This site posed a mixed chemical problem: a binder had to cover a small hydrophobic patch, satisfy exposed backbone groups and accommodate several arginines and aspartates nearby. The target was a LysR family transcriptional regulator from Pseudomonadota, possibly a single domain of it.

Target sequence: MKPGESATETVLVDRERTIGFMGEAGRVYSTPSMVSDVEYACLRLIQKHLPEGQSSVGGHVAVDHLAPTPLGARVRISVTVTAVDGRRVTLDARVHDAIELVGSGTHVRHVVDIARQIRRIEDKSRRLAEGDV

The starting design was an 87-residue minibinder: SEEYRAELSPEELRELAAVLAALGLPAPENTEESASAVFTRDPYGAGIAIYQERSGRFLYVSDAGMTDEESRRFRRAARDFARERAQ

A model of the two together, with the target as the first chain:
Amino acid sequence: MKPGESATETVLVDRERTIGFMGEAGRVYSTPSMVSDVEYACLRLIQKHLPEGQSSVGGHVAVDHLAPTPLGARVRISVTVTAVDGRRVTLDARVHDAIELVGSGTHVRHVVDIARQIRRIEDKSRRLAEGDV
Amino acid sequence: SEEYRAELSPEELRELAAVLAALGLPAPENTEESASAVFTRDPYGAGIAIYQERSGRFLYVSDAGMTDEESRRFRRAARDFARERAQ
């Protein structure tokens, strides 16, 4: 994962990715969907450098949503590795539609063993179930 | 939890690679480039992350799937190696 290494993904702003609080004519790419799309782009970029049995989990995300993109348009999500420190990987993200930059941000992920993370999740599920009589 | 950090010369990286190989673990393939090494340990396990910034090569080795004896050997070897070189 060399600093400066990047990937670009194109995403269709389908209805599930929009928010409709301004009515149907005002349906635009939602901020939560932009965050989700950025996360997955970062996850896939990091995954290229990991063997089977390893992945990454998110620890921080901050995205500025700079402009609206209407339902049915496409966005390009560009993510770039900016730092690697132990298991911690820091990335920058930029999101463009056909006209302009519509989002930018920073994301942090941590490399993990999938099996160990599943054990942690199962342990916590057990502990929560014990609290539910 | 414990964390030890070290910057490794190519010679030191070759030493670490030999330790990992002796334990039957994946080892860095490029030992001509310096690397950063970060050992971590918490209640769920221990591991060492090896990163070579110039090439972008990354290797994370952990005790996932090891027996208790194998894990003790791994943790001791990785921690002692990283601690002696921590700055």

All structures and binding outcomes here were computed, and none was tested by experiment. In the starting model, the binder's strands lay against the target's N-terminus, its Val84 to Arg87 stretch and its Val111, while binder loops reached target Arg116 and Arg120 on a helix. In each round, a script mutated the best binder so far, called the incumbent.

## Round 1: Asn30, Thr40 and Tyr44

The mutations were Asn30 to Pro, Thr40 to Tyr and Tyr44 to Asp. Asn30 had no lasting contact, Thr40 on strand 2 grazed target Arg87, and loop residue Tyr44 lay against target Arg116 and Arg120. Predicted binding improved relative to the starting design, and the variant became the incumbent.

Tyr40 rested on target Arg87 and hydrogen-bonded to its backbone, while binder Asp42 gained a salt bridge to that arginine. Asp44 kept a backbone hydrogen bond to target Arg116 and paired with Arg120. Better charge matching plausibly helped, though no mutation was isolated.

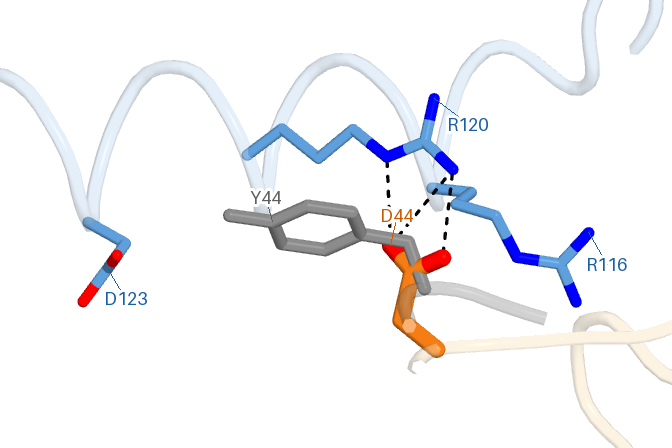
Tyr44 to Asp beside target Arg116, Arg120 and Asp123, with the old side chain gray, the new one orange and target residues blue. Here and below, any dashes link polar atoms that lie close in one sampled model; some don't hold up in repeat predictions, and the text doesn't count them.

## Round 2: Glu53 and Phe58

Glu53 to Trp changed a loop residue touching target Pro3, and Phe58 to Gln replaced a strand 4 ring covering target Met1, Leu50, Val84 and Val111. Carrying both, the binder was predicted to bind far worse than the incumbent. It could not be placed reliably. A polar amide may have suited the hydrophobic patch poorly, but the tryptophan could also have contributed.

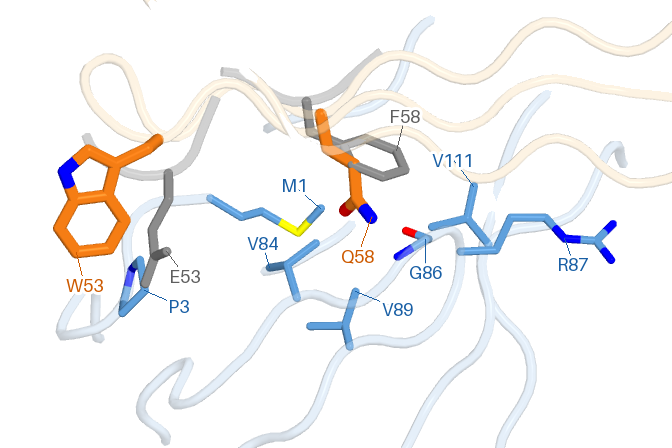
Phe58 to Gln and Glu53 to Trp, overlaid on the earlier pose near target Met1, Pro3, Val84 and Val111.

## Round 3: Ala46 and Tyr51

Strand 3 received Ala46 to Leu and Tyr51 to Ile. Ala46 had brushed target Arg116, while Tyr51 touched target Met1 and Val84 and hydrogen-bonded to the Met1 backbone. The pair probably left the binder binding far less tightly, as modelled. No dependable pose emerged. Isoleucine could not supply that hydrogen bond, one possible cause.

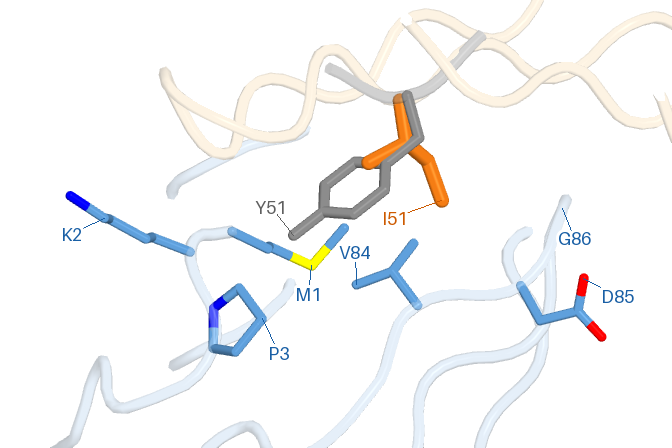
Tyr51 to Ile, overlaid on the earlier pose near target Met1 and Val84.

## Round 4: Tyr40, Phe58 and Tyr60

This round combined Tyr40 to Phe, Phe58 to Leu and Tyr60 to Leu. Both tyrosines had hydrogen-bonded to target Arg87, Tyr60 also touched target Gln54 and Val111, and Phe58 covered the hydrophobic patch. The computed call was greatly weakened binding relative to the incumbent.

Both hydrogen bonds to target Arg87 vanished, and Leu58 reached only Val111 of the patch. Lost polar contacts and thinner packing likely shared the blame.

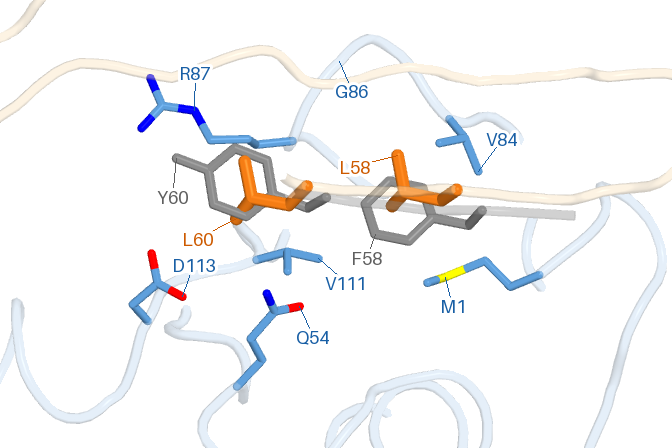
Tyr60 to Leu and Phe58 to Leu near target Gln54, Val84, Arg87 and Val111.

## Round 5: Tyr40 and Asp44

Tyr40 to Asn and Asp44 to Pro replaced partners of target Arg87 and of target Arg116 and Arg120, respectively. With these mutations, the binder was expected to bind far worse than the incumbent. Its placement became uncertain, perhaps through losing a ring and a charge, or because proline constrained the loop.

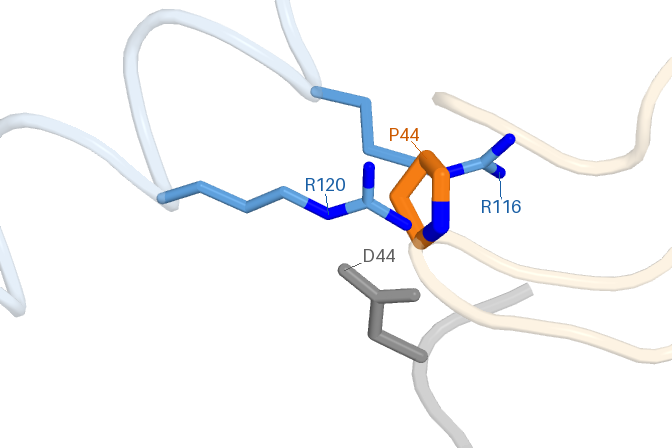
Asp44 to Pro, overlaid on the earlier pose near target Arg116 and Arg120.

## Round 6: Ser62

Ser62 to Phe altered a strand 4 residue hydrogen-bonded to target Asp113. By prediction, it probably left the binder holding the target far less tightly. No reliable complex resulted, suggesting that a large nonpolar ring could not stand in for a small hydroxyl beside the carboxylate.

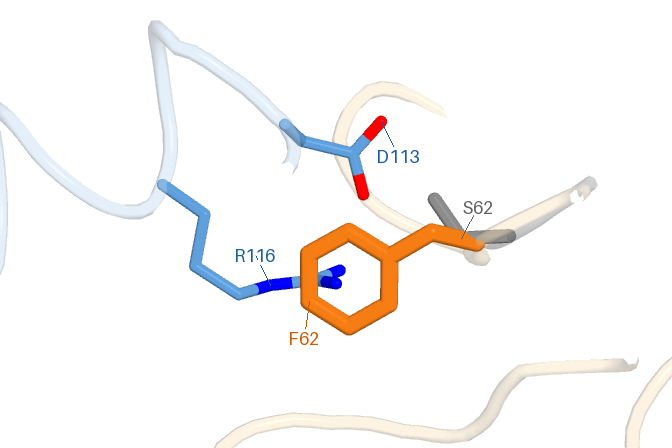
Ser62 to Phe, overlaid on the earlier pose near target Asp113 and Arg116.

## Round 7: Asp63

Asp63 to Tyr replaced a loop residue that formed a salt bridge with target Arg116. Predicted binding weakened sharply relative to the incumbent. The pose was unresolved, but the charge pair likely mattered, since neutral tyrosine could not reproduce it.

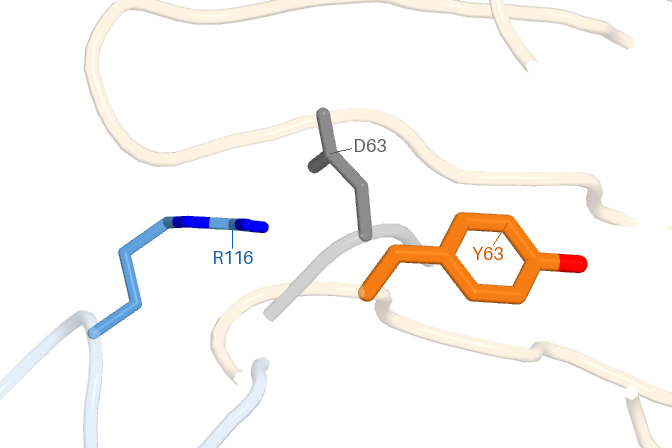
Asp63 to Tyr, overlaid on the earlier pose near target Arg116.

## Round 8: Tyr51

Tyr51 to Leu changed only the residue linking the target's Met1 backbone and Val84. Carrying leucine, the binder was predicted to bind far worse than the incumbent. It found no convincing position, so hydrophobicity alone seemed a poor substitute for a ring with a hydrogen-bonding group.

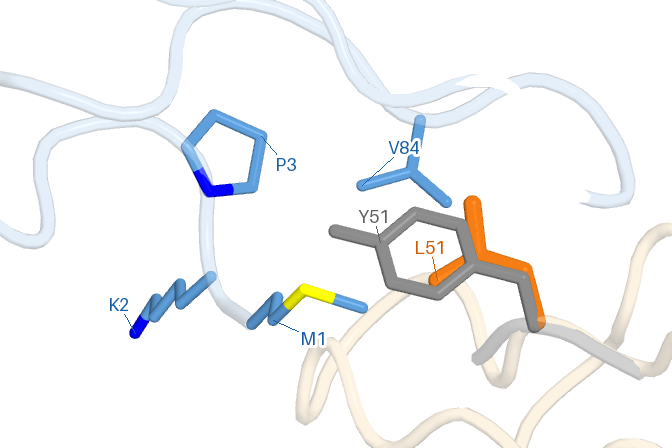
Tyr51 to Leu, overlaid on the earlier pose near target Met1, Pro3 and Val84.

## Round 9: Val38, Tyr51 and Ala64

The mutations were Val38 to Tyr, Tyr51 to Phe and Ala64 to Trp. On the target, Val38 had touched Gly86, Tyr51 Met1 and Val84, and Ala64 Asp113. Together they probably made binding much looser, according to the model. No trustworthy pose remained, and added bulk at two positions could not be separated from the missing hydroxyl.

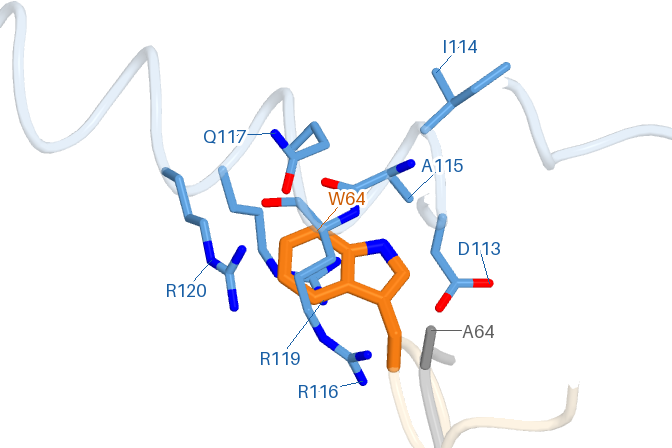
Ala64 to Trp, overlaid on the earlier pose near target Asp113 and Arg116.

## Round 10: Glu53 and Ala64

Glu53 to Leu and Ala64 to Phe changed loop residues resting on target Pro3 and Asp113, respectively. The computed call was much weaker binding than the incumbent's. The binder's placement was unclear. Crowding at position 64 would fit this round and the previous one, although neither isolated it.

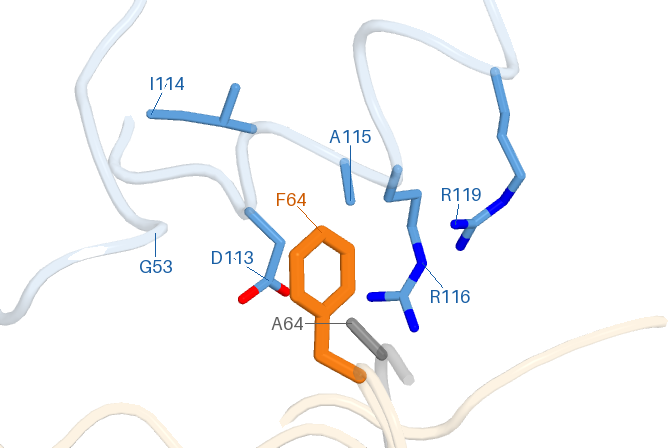
Ala64 to Phe, overlaid on the earlier pose near target Asp113, Arg116 and Arg119.

## Round 11: Ala49

Ala49 to Ser added a hydroxyl where strand 3 met target Gly86. Carrying serine, the binder was predicted to bind better than the incumbent and replaced it.

Ser49 still touched target Gly86, with no new hydrogen bond to the target. Elsewhere, binder Arg5 no longer sat close to target Arg88, which may have eased repulsion. The local contacts did not explain the gain.

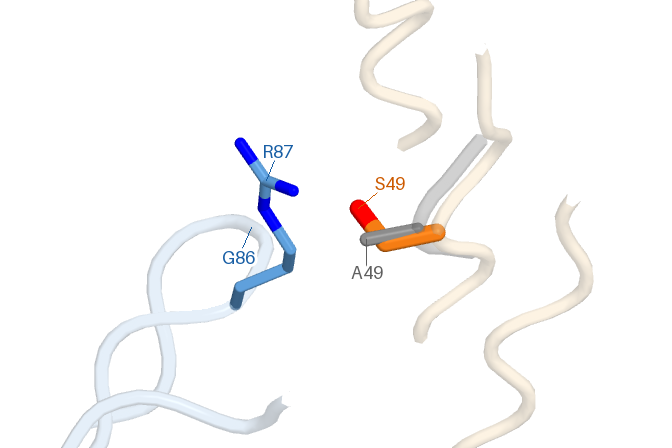
Ala49 to Ser beside target Gly86 and Arg87.

## Round 12: Arg57

Arg57 to Phe altered a strand 4 residue that only skimmed target Met1. In the prediction, this probably left the binder far less tightly bound. There was no dependable pose, and so faint an original contact did not explain the loss.

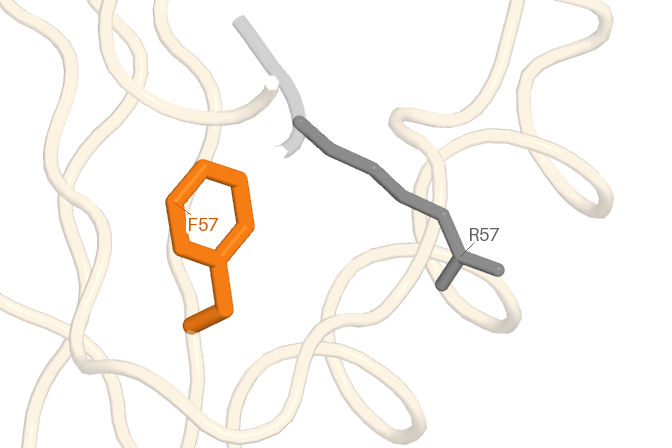
Arg57 to Phe, overlaid on the earlier pose with no target residue close enough to draw.

## Round 13: Arg57

Arg57 to Trp put a larger ring at the same marginal contact with target Met1. Modelled binding weakened greatly relative to the incumbent. Again the binder could not be placed. Both results hinted that arginine supported the binder's own structure or surface polarity.

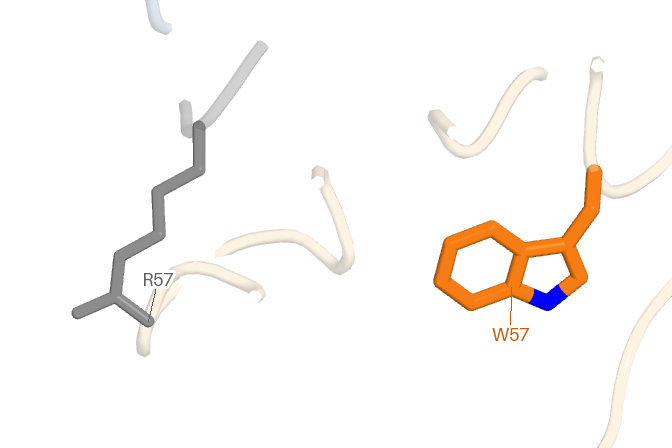
Arg57 to Trp, overlaid on the earlier pose with no target residue within drawing range.

## Round 14: Asp44, Tyr51 and Arg54

Asp44 to Asn, Tyr51 to Asp and Arg54 to Lys came together. Asp44 had engaged target Arg116 and Arg120, Tyr51 met target Met1 and Val84, and Arg54 made a backbone hydrogen bond to target Lys2. With all three, the binder was expected to bind far worse than the incumbent. No clear pose emerged. Losing the salt bridge or the ring seemed likelier causes than the conservative lysine.

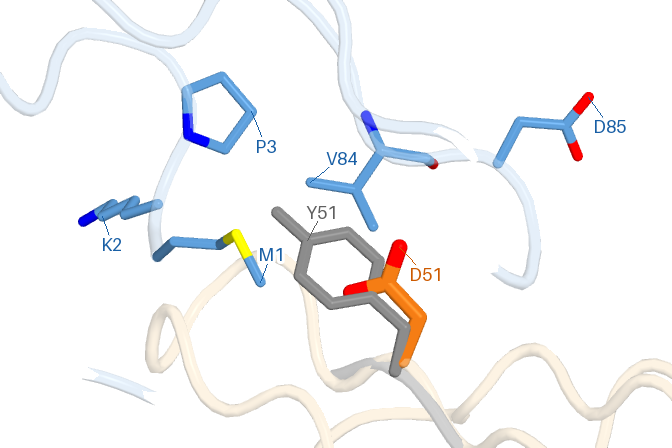
Tyr51 to Asp, overlaid on the earlier pose near target Met1, Val84 and Asp85.

## Round 15: Gly56 and Arg76

Gly56 to Asn changed a strand 4 residue paired backbone to backbone with target Met1, while Arg76 to Glu changed a helix 2 residue without lasting target contact. The pair probably left the binder binding less tightly, as computed.

Asn56 hydrogen-bonded to target Glu5 and the backbone of target Met1 and Lys2, but binder Arg54 lost its bond to Lys2. The side chain may have disturbed the backbone pairing, though Glu76 could have contributed.

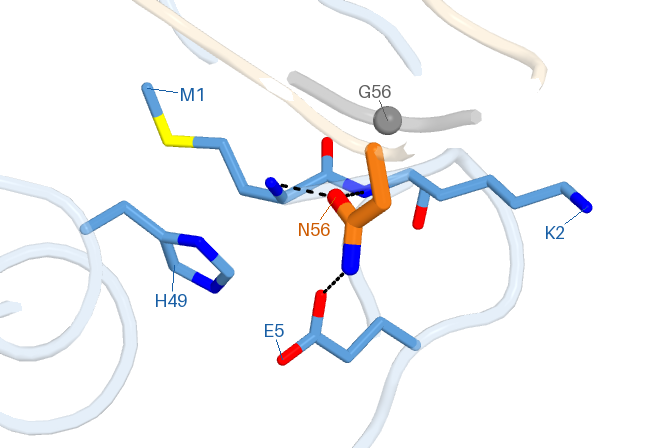
Gly56 to Asn beside target Met1, Lys2 and Glu5.

## Round 16: Tyr51

Tyr51 to His exchanged the ring contacting target Val84 and the Met1 backbone. The predicted call was weakened binding relative to the incumbent. Histidine kept both contacts, which may be why it cost less than leucine. Its shorter reach perhaps explained the remaining deficit.

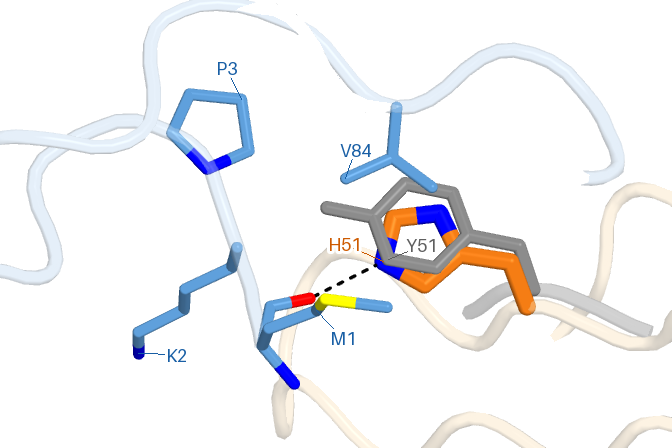
Tyr51 to His beside target Met1 and Val84.

## Round 17: Val38

Val38 to His altered a strand 2 residue lying against target Gly86. Carrying histidine, the binder was predicted to bind worse than the incumbent. That contact survived, but binder Tyr40, Asp42 and Tyr60 all lost polar bonds to target Arg87, suggesting that the larger side chain unsettled the neighbouring network.

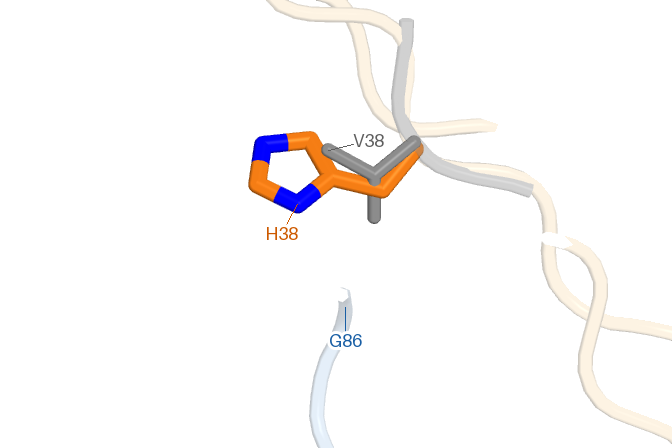
Val38 to His beside target Gly86.

## Round 18: Tyr40

Tyr40 to Leu replaced the ring that lay on target Arg87 and bonded to its backbone. The mutation probably left the binder far less tightly bound, by the model's estimate. Leu40 still touched that arginine without the hydrogen bond, and binder Asp44 and Glu53 lost packing against target Arg116 and Pro3, respectively. Tyrosine may therefore have helped seat the wider interface.

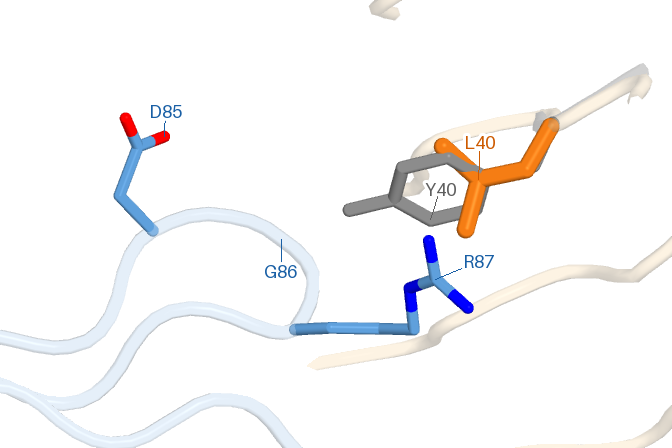
Tyr40 to Leu beside target Asp85, Gly86 and Arg87.

## Round 19: Glu32 and Phe58

Glu32 to Asp changed a loop residue with no persistent target contact, and Phe58 to Tyr added a hydroxyl to the ring covering target Met1, Leu50, Val84 and Val111. Predicted binding improved relative to the incumbent, and both mutations were kept.

Tyr58 preserved that packing, touched target Gly86 and hydrogen-bonded to its backbone. This was a plausible source of the gain, although it was not separated from Asp32.

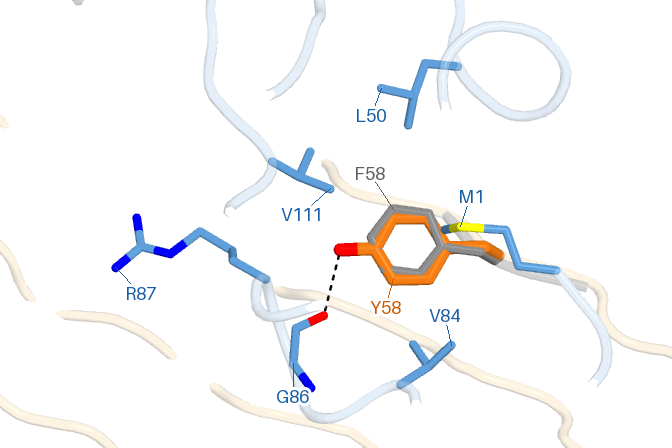
Phe58 to Tyr among target Met1, Leu50, Val84, Gly86 and Val111.

## The resulting design

The best design overall came from round 19: SEEYRAELSPEELRELAAVLAALGLPAPEPTDESASAVFYRDPDGAGISIYQERSGRYLYVSDAGMTDEESRRFRRAARDFARERAQ

It carried Asn30 to Pro, Glu32 to Asp, Thr40 to Tyr, Tyr44 to Asp, Ala49 to Ser and Phe58 to Tyr. It was predicted to bind far better than the start, with a confidently modelled interface.

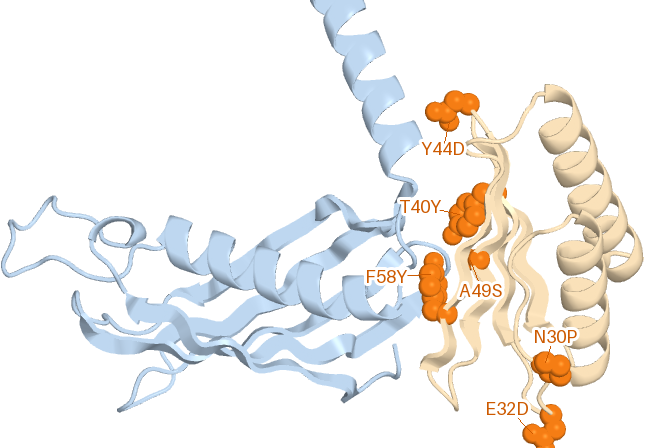
The whole final complex, with the target pale blue, the binder pale orange and side chains that differ from the start as orange spheres.

## What the predictions favored

The predictions favored aromatic side chains that both packed and hydrogen-bonded: binder Tyr40 and Tyr60 at target Arg87, Tyr51 at target Met1 and Val84, and Tyr58 across the hydrophobic patch to target Gly86. Around them, the preferred design matched charges, pairing binder Asp42, Asp44 and Asp63 with target Arg87, Arg120 and Arg116, respectively, and binder Arg5 with target Asp85. Compact residues suited the close approaches: binder Val38 and Ser49 at target Gly86, Ser62 at target Asp113 and, less certainly, binder Gly56 and Ala64.

Single mutations in the binder argued against leucine at 40 or 51, histidine at 38 or 51, and aromatic rings at 57, 62 or 63. Overall, the models favored adding polar contacts while keeping the aromatic packing and the network around target Arg87 intact.